# Designing a minibinder for COX assembly mitochondrial protein

The target is COX assembly mitochondrial protein from Cebinae.

Target sequence: MALDPADQHLRHVEKDVLIPKKMREKARERCSEQIQDFTKCCKDSGVLMVIKCRKENSALKECLTAYYTDPAFYEECKMEYLKEREEFRRTGIPAKKRLQKLPTSM

Starting binder sequence: SEEVEKLIIKLVRIAARDVRELIRQIREQRDKEIRRILLEQLEMYNQILPKLLDEVESGIEDEETAAELARKIRKVRRAVRRVLREYQ

This is the structural model for those sequences.
Amino acid sequence: MALDPADQHLRHVEKDVLIPKKMREKARERCSEQIQDFTKCCKDSGVLMVIKCRKENSALKECLTAYYTDPAFYEECKMEYLKEREEFRRTGIPAKKRLQKLPTSM
Amino acid sequence: SEEVEKLIIKLVRIAARDVRELIRQIREQRDKEIRRILLEQLEMYNQILPKLLDEVESGIEDEETAAELARKIRKVRRAVRRVLREYQ
């Protein structure tokens, strides 16, 4: 049957740069607890982090790797990217500004 | 003290081992995003190794042992920086 039209209209920069960037942002949100735990351990340990923070490092690596290797996560990020692209094409307003509900400095 | 010296030596050994393994994994990894995770871990060592060198120079009393460990750390640092440049 026909291929997904959205996939056929992805530009190289979208596939190779923009969607991966979205994935990194989302994965770090999903693994934020592991990032916080590792970051705190490193700050508390200094050079001793080499031996003291191994569990936290492994947990963070595992969390990020699981998302980066999950096809469903890729599709989620791609669809969010495409949604934001369509909204930007319609309004001219980048998604980051549109997500703010609080008054801006304006 | 002897306990501090033993700990410093252990940290150097473990850091060197970890860096060798990370470099091997980075060179074998074809997925750019997973490789990015590994490169971020290698950058942690780039930040830690100078501090570990400071600990060797201040905490190892035997000058010959300190020099040996310092040379090892400097060699590891060069390898780390080379790989980080390669994958910029």
């Amino acid at each position: 049957m026909a291929l997904d039209p959205a996939d056929q209209h992805l530009r190289h920069v979208e596939k190779d740069v923009l969607i991966p960037k979205k994935m990194r942002e989302k994965a770090r949100e999903r693994c934020s607890e592991q990032i916080q735990d590792f970051t705190k351990c490193c700050k508390d340990s200094g050079v001793l982090m080499v031996i003291k923070c191994r569990k936290e490092n492994s947990a963070l690596k595992e969390c990020l790797t699981a998302y980066y290797t999950d096809p469903a996560f890729y599709e989620e990020c791609k669809m969010e990217y495409l949604k934001e692209r369509e909204e930007f094409r319609r309004t001219g307003i980048p998604a980051k500004k549109r997500l703010q509900k609080l008054p801006t400095s304006m | 003290s002897e306990e501090v010296e033993k700990l410093i030596i252990k940290l150097v050994r473990i850091a060197a081992r970890d860096v060798r393994e990370l470099i091997r994994q980075i060179r074998e990894q074809r997925d750019k995003e997973i490789r990015r995770i590994l490169l971020e871990q290698l950058e942690m060592y780039n930040q830690i190794l100078p501090k570990l060198l400071d600990e060797v120079e201040s905490g190892i009393e035997d000058e010959e042992t300190a020099a040996e460990l310092a040379r090892k750390i400097r060699k590891v640092r060069r390898a780390v920086r080379r790989v980080l440049r390669e994958y910029q």

All structures and binding outcomes here are computed predictions, not measurements.

## Design 1: Ile14 to Leu, Arg17 to Asp, Glu33 to Ile

Problem: How do two substitutions in binder helix 1 and one in helix 2 affect the starting design?

Solution: The design is predicted to bind much worse, so the start remains the parent. Leu14 shifts from target Val50 to Ile51, which binder Lys10 also reaches. Asp17 removes a like-charge pairing with target Arg54 but finds no lasting partner. Ile33 lies against target Pro20 and Tyr68, giving up the salt bridge to Arg24. No single substitution can be blamed.

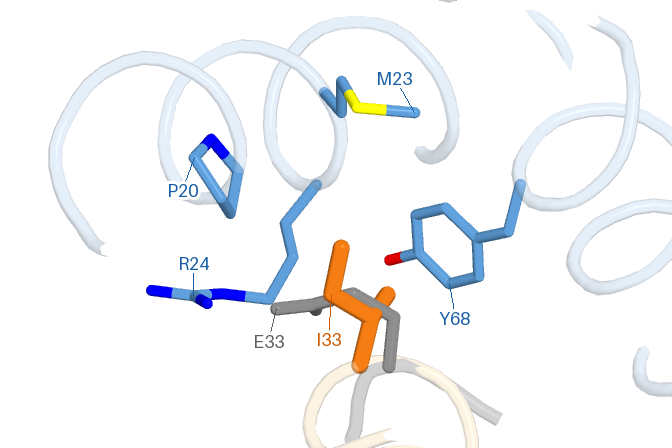
Glu33 to Ile near target Pro20, Arg24 and Tyr68, with the old side chain gray, the new one orange and target residues blue. Dashes in these pictures mark polar contacts in a single prediction; the text counts only contacts that most of the models share.

## Design 2: Gln25 to Arg, Glu33 to Arg, Glu40 to Leu

Problem: What follows from making both binder helices more positive?

Solution: A much weaker binder is expected. Arg25 trades a hydrogen bond to target Lys61 for a like-charge pairing. Salt bridges to target Arg24 and Arg28 disappear from positions 33 and 40, although Arg33 hydrogen-bonds to the target's Tyr68 backbone. Added positive charge probably suits this basic surface poorly.

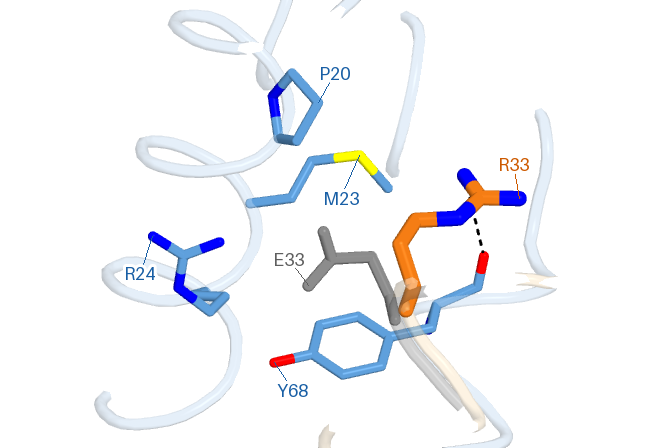
Glu33 to Arg beside target Pro20, Arg24 and Tyr68.

## Design 3: Ile37 to Tyr, Gln41 to Asp, Met44 to Asn

Problem: How does a more polar middle of binder helix 2 fare?

Solution: It is predicted to bind worse. Tyr37 leaves target Tyr68, meets Leu60, Lys61 and Leu64, and hydrogen-bonds to Asn57. Asp41 preserves the bond to target Asn57. Asn44 keeps target Met49 but loses Phe38, so reduced nonpolar contact may contribute.

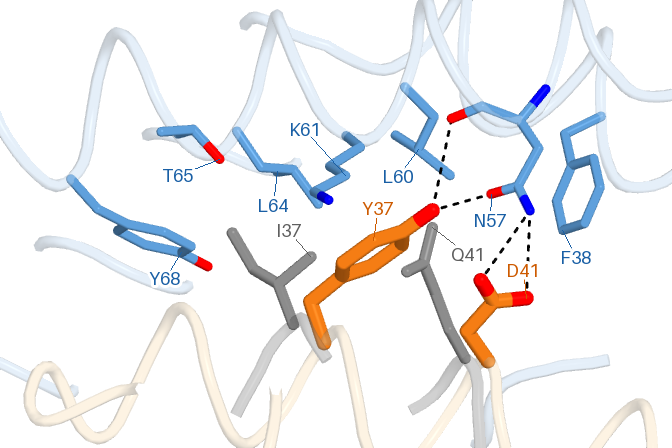
Ile37 to Tyr and Gln41 to Asp, with target Phe38, Asn57, Leu60, Lys61 and Leu64.

## Design 4: Asp18 to Trp, Glu40 to Trp, Lys51 to Leu

Problem: Can hydrophobic side chains replace three charged ones across the binder's helices?

Solution: This design is expected to be a far weaker binder, and its placement on the target is too uncertain to describe. In the parent, Asp18 and Glu40 form salt bridges with target Arg54 and Arg28, while Lys51 only grazes Val47. Losing the acids is a plausible cause.

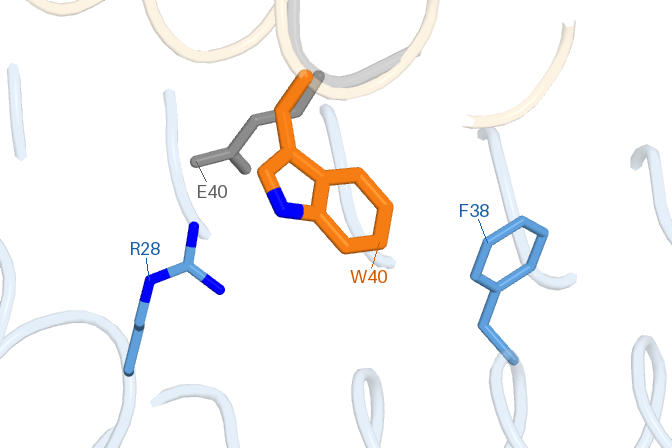
Glu40 to Trp, overlaid on the parent's pose, with target Arg28 and Phe38.

## Design 5: Lys51 to Arg

Problem: Does swapping one basic residue for another in binder helix 2 matter?

Solution: Predicted binding is about the same, and the parent stays. Lys51 brushes target Val47, whereas Arg51 rests against Gly46. The charge is conserved, and this peripheral contact seems to add little.

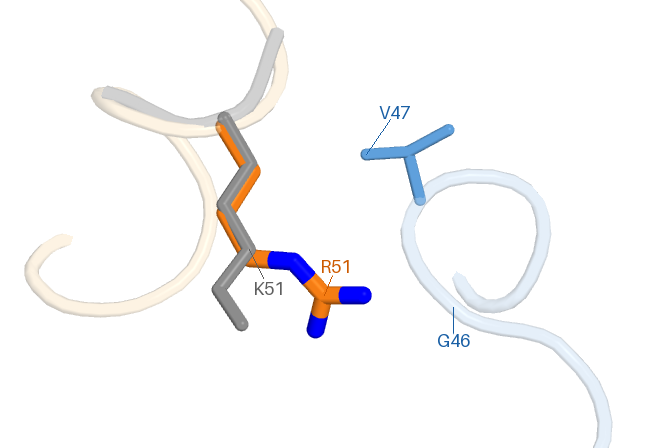
Lys51 to Arg near target Gly46 and Val47.

## Design 6: Asp18 to Tyr

Problem: What does an aromatic ring do at this site in binder helix 1?

Solution: The design is predicted to bind much worse. Tyr18 lies against target Val50 and Arg54 but cannot form the aspartate's salt bridge to Arg54. Nearby, binder Leu11 loses target Val50 and Ile14 gains Ile51. This lone substitution suggests that ring contact cannot replace the charge pair.

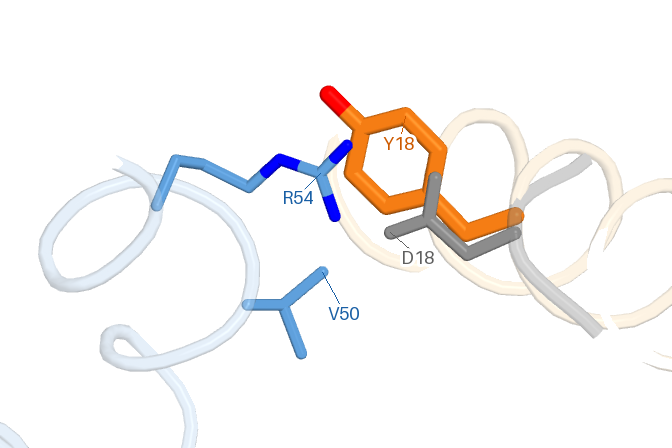
Asp18 to Tyr beside target Val50 and Arg54.

## Design 7: Glu33 to Phe, Ile37 to Tyr, Gln41 to His

Problem: How do three rings along one face of binder helix 2 fare?

Solution: The prediction is a much weaker binder. Phe33 still touches target Arg24 and Tyr68, without the salt bridge. Tyr37 retains only target Leu64, and His41 exchanges the hydrogen bond to Asn57 for contact with Phe38. Binder Met44 gains target Cys42, but the lost polar interactions may count for more.

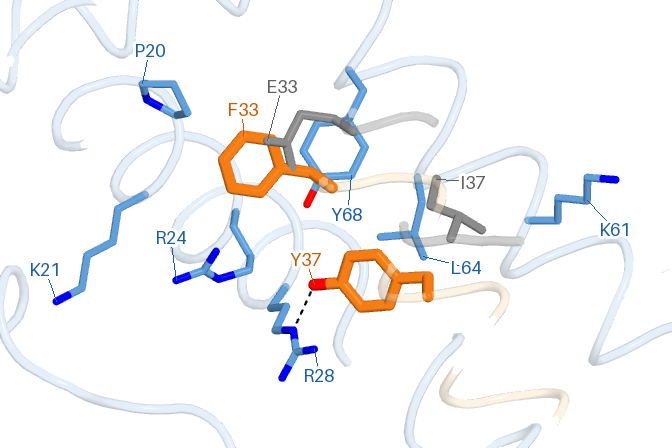
Glu33 to Phe and Ile37 to Tyr, with target Arg24, Lys61, Leu64 and Tyr68.

## Design 8: Arg36 to Trp

Problem: What happens when a large neutral ring replaces this arginine in binder helix 2?

Solution: The design is predicted to bind worse. Arg36 lies against target Arg24 despite their like charges. Trp36 removes that pairing, keeps the contact and adds target Arg28 and Leu102, while binder Met44 reaches Thr104. These apparent gains do not explain the result.

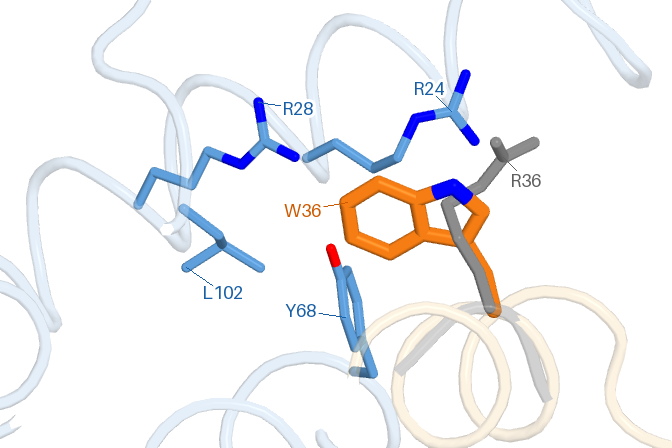
Arg36 to Trp among target Arg24, Arg28 and Leu102.

## Design 9: Glu40 to Gln, Ile48 to Phe, Lys51 to Pro

Problem: How does binder helix 2 respond to an amide, a ring and a proline?

Solution: A weaker binder is expected. Gln40 loses the salt bridge to target Arg28. Phe48 keeps target Val47 and Met49 and adds Val50, while Pro51, like the lysine, only skims Val47. The missing charge or proline's tendency to disrupt helices could outweigh the extra contact.

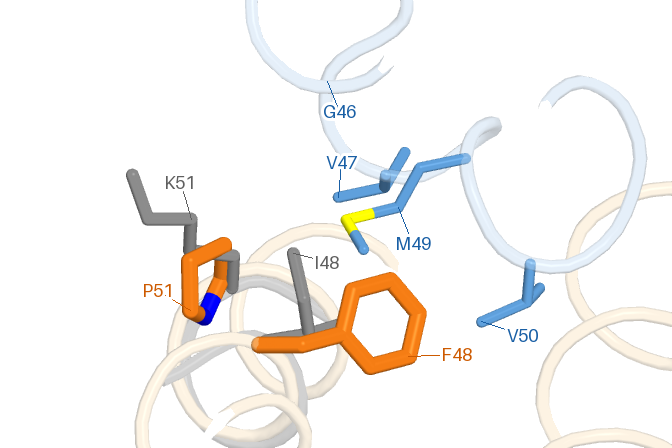
Ile48 to Phe and Lys51 to Pro, with target Val47, Met49 and Val50.

## Design 10: Leu7 to Glu, Ile14 to Thr, Ile34 to Met

Problem: What comes of two polar substitutions in binder helix 1 and a methionine in helix 2?

Solution: The design is predicted to bind far worse, and no reliable binding arrangement emerges. The parent's Leu7, Ile14 and Ile34 touch target Leu48, Val50 and Thr69, respectively. Glutamate and threonine are probably poor partners for the hydrophobic Leu48 and Val50, though neither is tested alone.

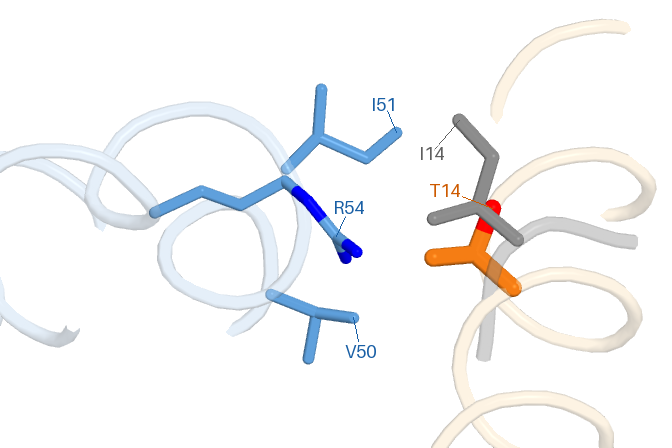
Ile14 to Thr near target Val50, Ile51 and Arg54.

## Design 11: Asp18 to Trp, Arg36 to Glu, Ile37 to Tyr

Problem: What if a charge reversal in binder helix 2 accompanies a new ring in each helix?

Solution: This is expected to be a much weaker binder. Trp18 touches target Arg54 without a salt bridge, and binder Leu11 loses Val50, echoing design 6. Glu36 could in principle pair with target Arg24 but makes no persistent contact. Tyr37 hydrogen-bonds to target Asn57 and meets Leu60, Lys61, Leu64 and Leu102, which does not rescue the combination.

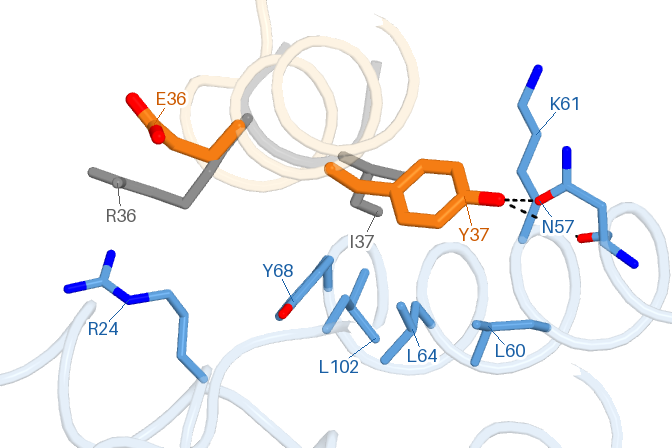
Ile37 to Tyr and Arg36 to Glu, with target Arg24, Asn57, Lys61, Leu64 and Leu102.

## Design 12: Ile14 to Trp

Problem: How does a larger hydrophobic residue fare here in binder helix 1?

Solution: It is predicted to bind much worse. Trp14 leaves target Val50 for Ile51 and Arg54. Leucine also left Val50 in design 1, suggesting that isoleucine's particular shape matters as well as its hydrophobicity.

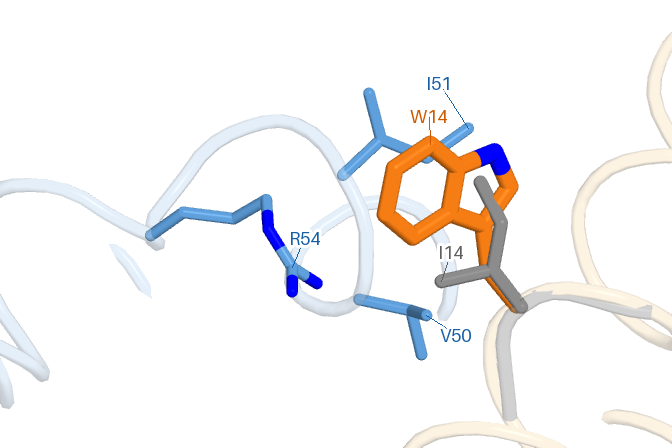
Ile14 to Trp beside target Val50, Ile51 and Arg54.

## Design 13: Glu55 to Met

Problem: What does replacing this acid late in binder helix 2 do?

Solution: The result is expected to be a far weaker binder. Met55 settles against target Val47, which the glutamate hardly reaches. Binder Lys51 also gains target Val47, and Tyr45 gains Val50. The contacts offer no explanation for the decline.

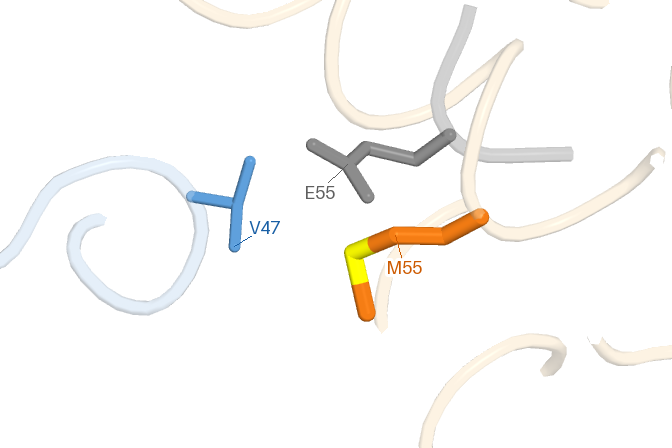
Glu55 to Met next to target Val47.

## Design 14: Glu33 to Asn

Problem: How does a shorter, neutral polar residue fare near the start of binder helix 2?

Solution: The design is predicted to bind better and becomes the parent. Asn33 keeps contact with target Arg24 and Tyr68, replacing the salt bridge with hydrogen bonds to Arg24 and the Pro20 backbone. Binder Ile37 also gains target Lys61. An amide can both donate and accept hydrogen bonds, which may suit this site better than a negative charge does.

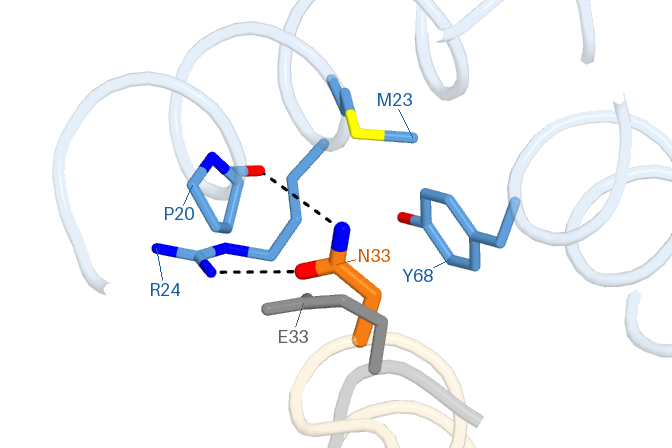
Glu33 to Asn among target Pro20, Arg24 and Tyr68.

## Design 15: Glu57 to Arg

Problem: Does a charge reversal late in binder helix 2 affect the new parent?

Solution: Predicted binding is essentially unchanged, so the substitution is not kept. Neither side chain makes sustained contact with the target, which probably explains the tolerance.

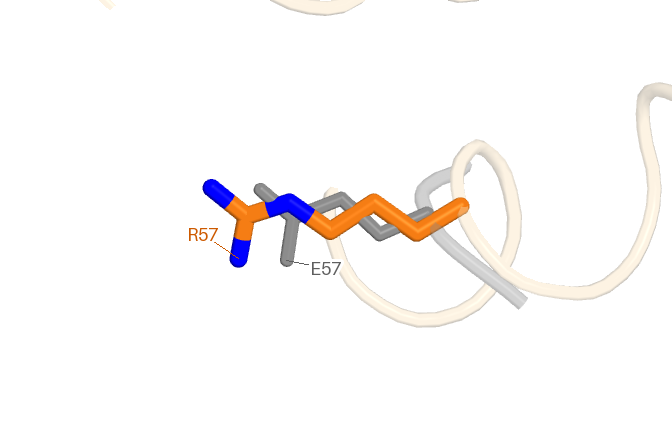
Glu57 to Arg, with no target residue close enough to draw.

## Design 16: Leu7 to Ile, Asn33 to Val, Gln47 to Val

Problem: What do three beta-branched residues do across the binder's helices?

Solution: The design is predicted to bind far worse, with no dependable position on the target. In the parent, Leu7 touches target Leu48 and Gln47 grazes Ser105. Valine cannot make Asn33's side-chain hydrogen bonds, and beta branching tends to disfavor helices. Either could contribute.

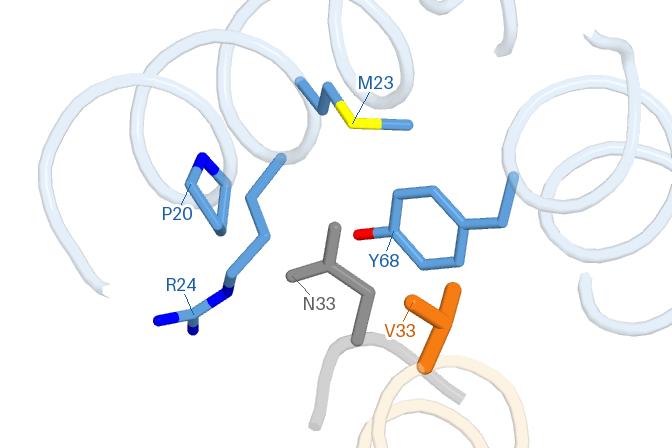
Asn33 to Val near target Pro20, Arg24 and Tyr68.

## Design 17: Asp31 to Asn, Ile37 to Phe, Met44 to Ile

Problem: How does an amide in the binder's loop combine with two hydrophobic swaps in helix 2?

Solution: A stronger binder is expected, and all three substitutions are kept. Asp31 only brushes target Tyr68, whereas Asn31 hydrogen-bonds to its backbone. Phe37 retains target Lys61 and Leu64 and trades Tyr68 for Leu60, while Ile44 preserves contact with Phe38 and Met49. Binder Ile34 gains target Thr65, and Gln25 regains its hydrogen bond to Lys61. The backbone bond and the ring's fit among leucines may both help, but the credit cannot be divided.

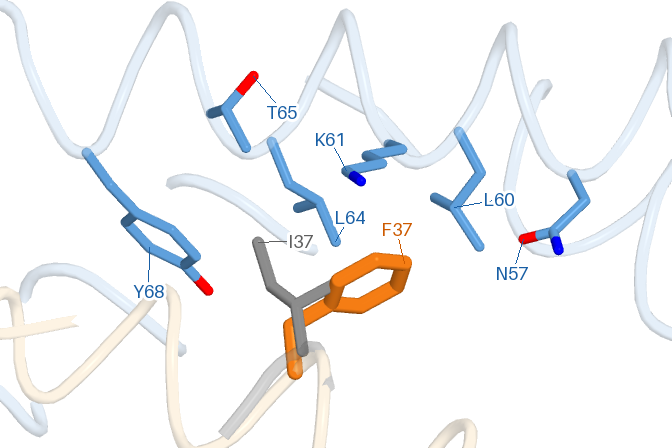
Ile37 to Phe beside target Leu60, Lys61, Leu64 and Tyr68.

## The final design

Design 17 is the best overall, carrying Asp31 to Asn, Glu33 to Asn, Ile37 to Phe and Met44 to Ile. It is predicted to bind far better than the start, with a confidently modelled interface.

Final binder sequence: SEEVEKLIIKLVRIAARDVRELIRQIREQRNKNIRRFLLEQLEIYNQILPKLLDEVESGIEDEETAAELARKIRKVRRAVRRVLREYQ

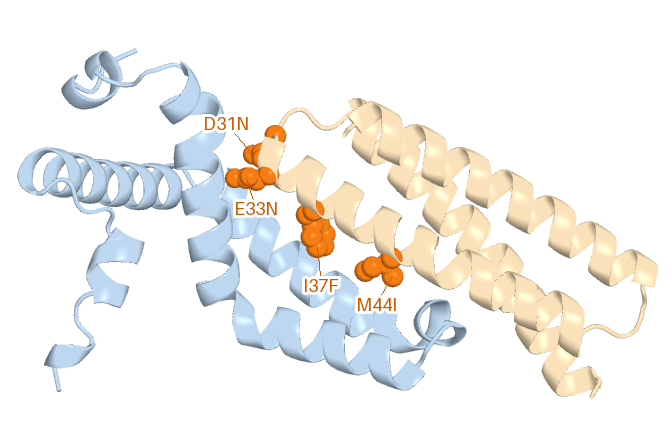
The final complex, with the target pale blue, the binder pale orange and side chains that differ from the start as orange spheres.

## What this target wants from a binder

In binder helix 1, the predictions favor aliphatic side chains at Leu7, Leu11 and Ile14, covering target Leu48, Val50 and Ile51. They also favor the acid Asp18 opposite target Arg54. Large rings at binder positions 14 and 18 fare badly even as lone substitutions.

Around the loop and the start of helix 2, they favor small amides. Binder Asn33 hydrogen-bonds to target Arg24 and the Pro20 backbone and is the only substitution that helps in isolation. Asn31 bonds to the target's Tyr68 backbone, while binder Lys32 forms a salt bridge with target Asp16.

Further along, the favored face is largely nonpolar: binder Ile34 against target Thr65 and Tyr68, Phe37 against Leu60, Lys61 and Leu64, Ile44 against Phe38 and Met49, and Ile48 against Met49. Binder Gln25 and Gln41 add hydrogen bonds to target Lys61 and Asn57.

The predictions argue against polar residues facing the hydrophobic patches, extra positive charge near the target's basic residues, and tyrosine at binder position 37, although that evidence comes from combined substitutions. They also favor leaving binder Arg36 and Glu55 alone, since replacements that add contacts there are still predicted to bind worse.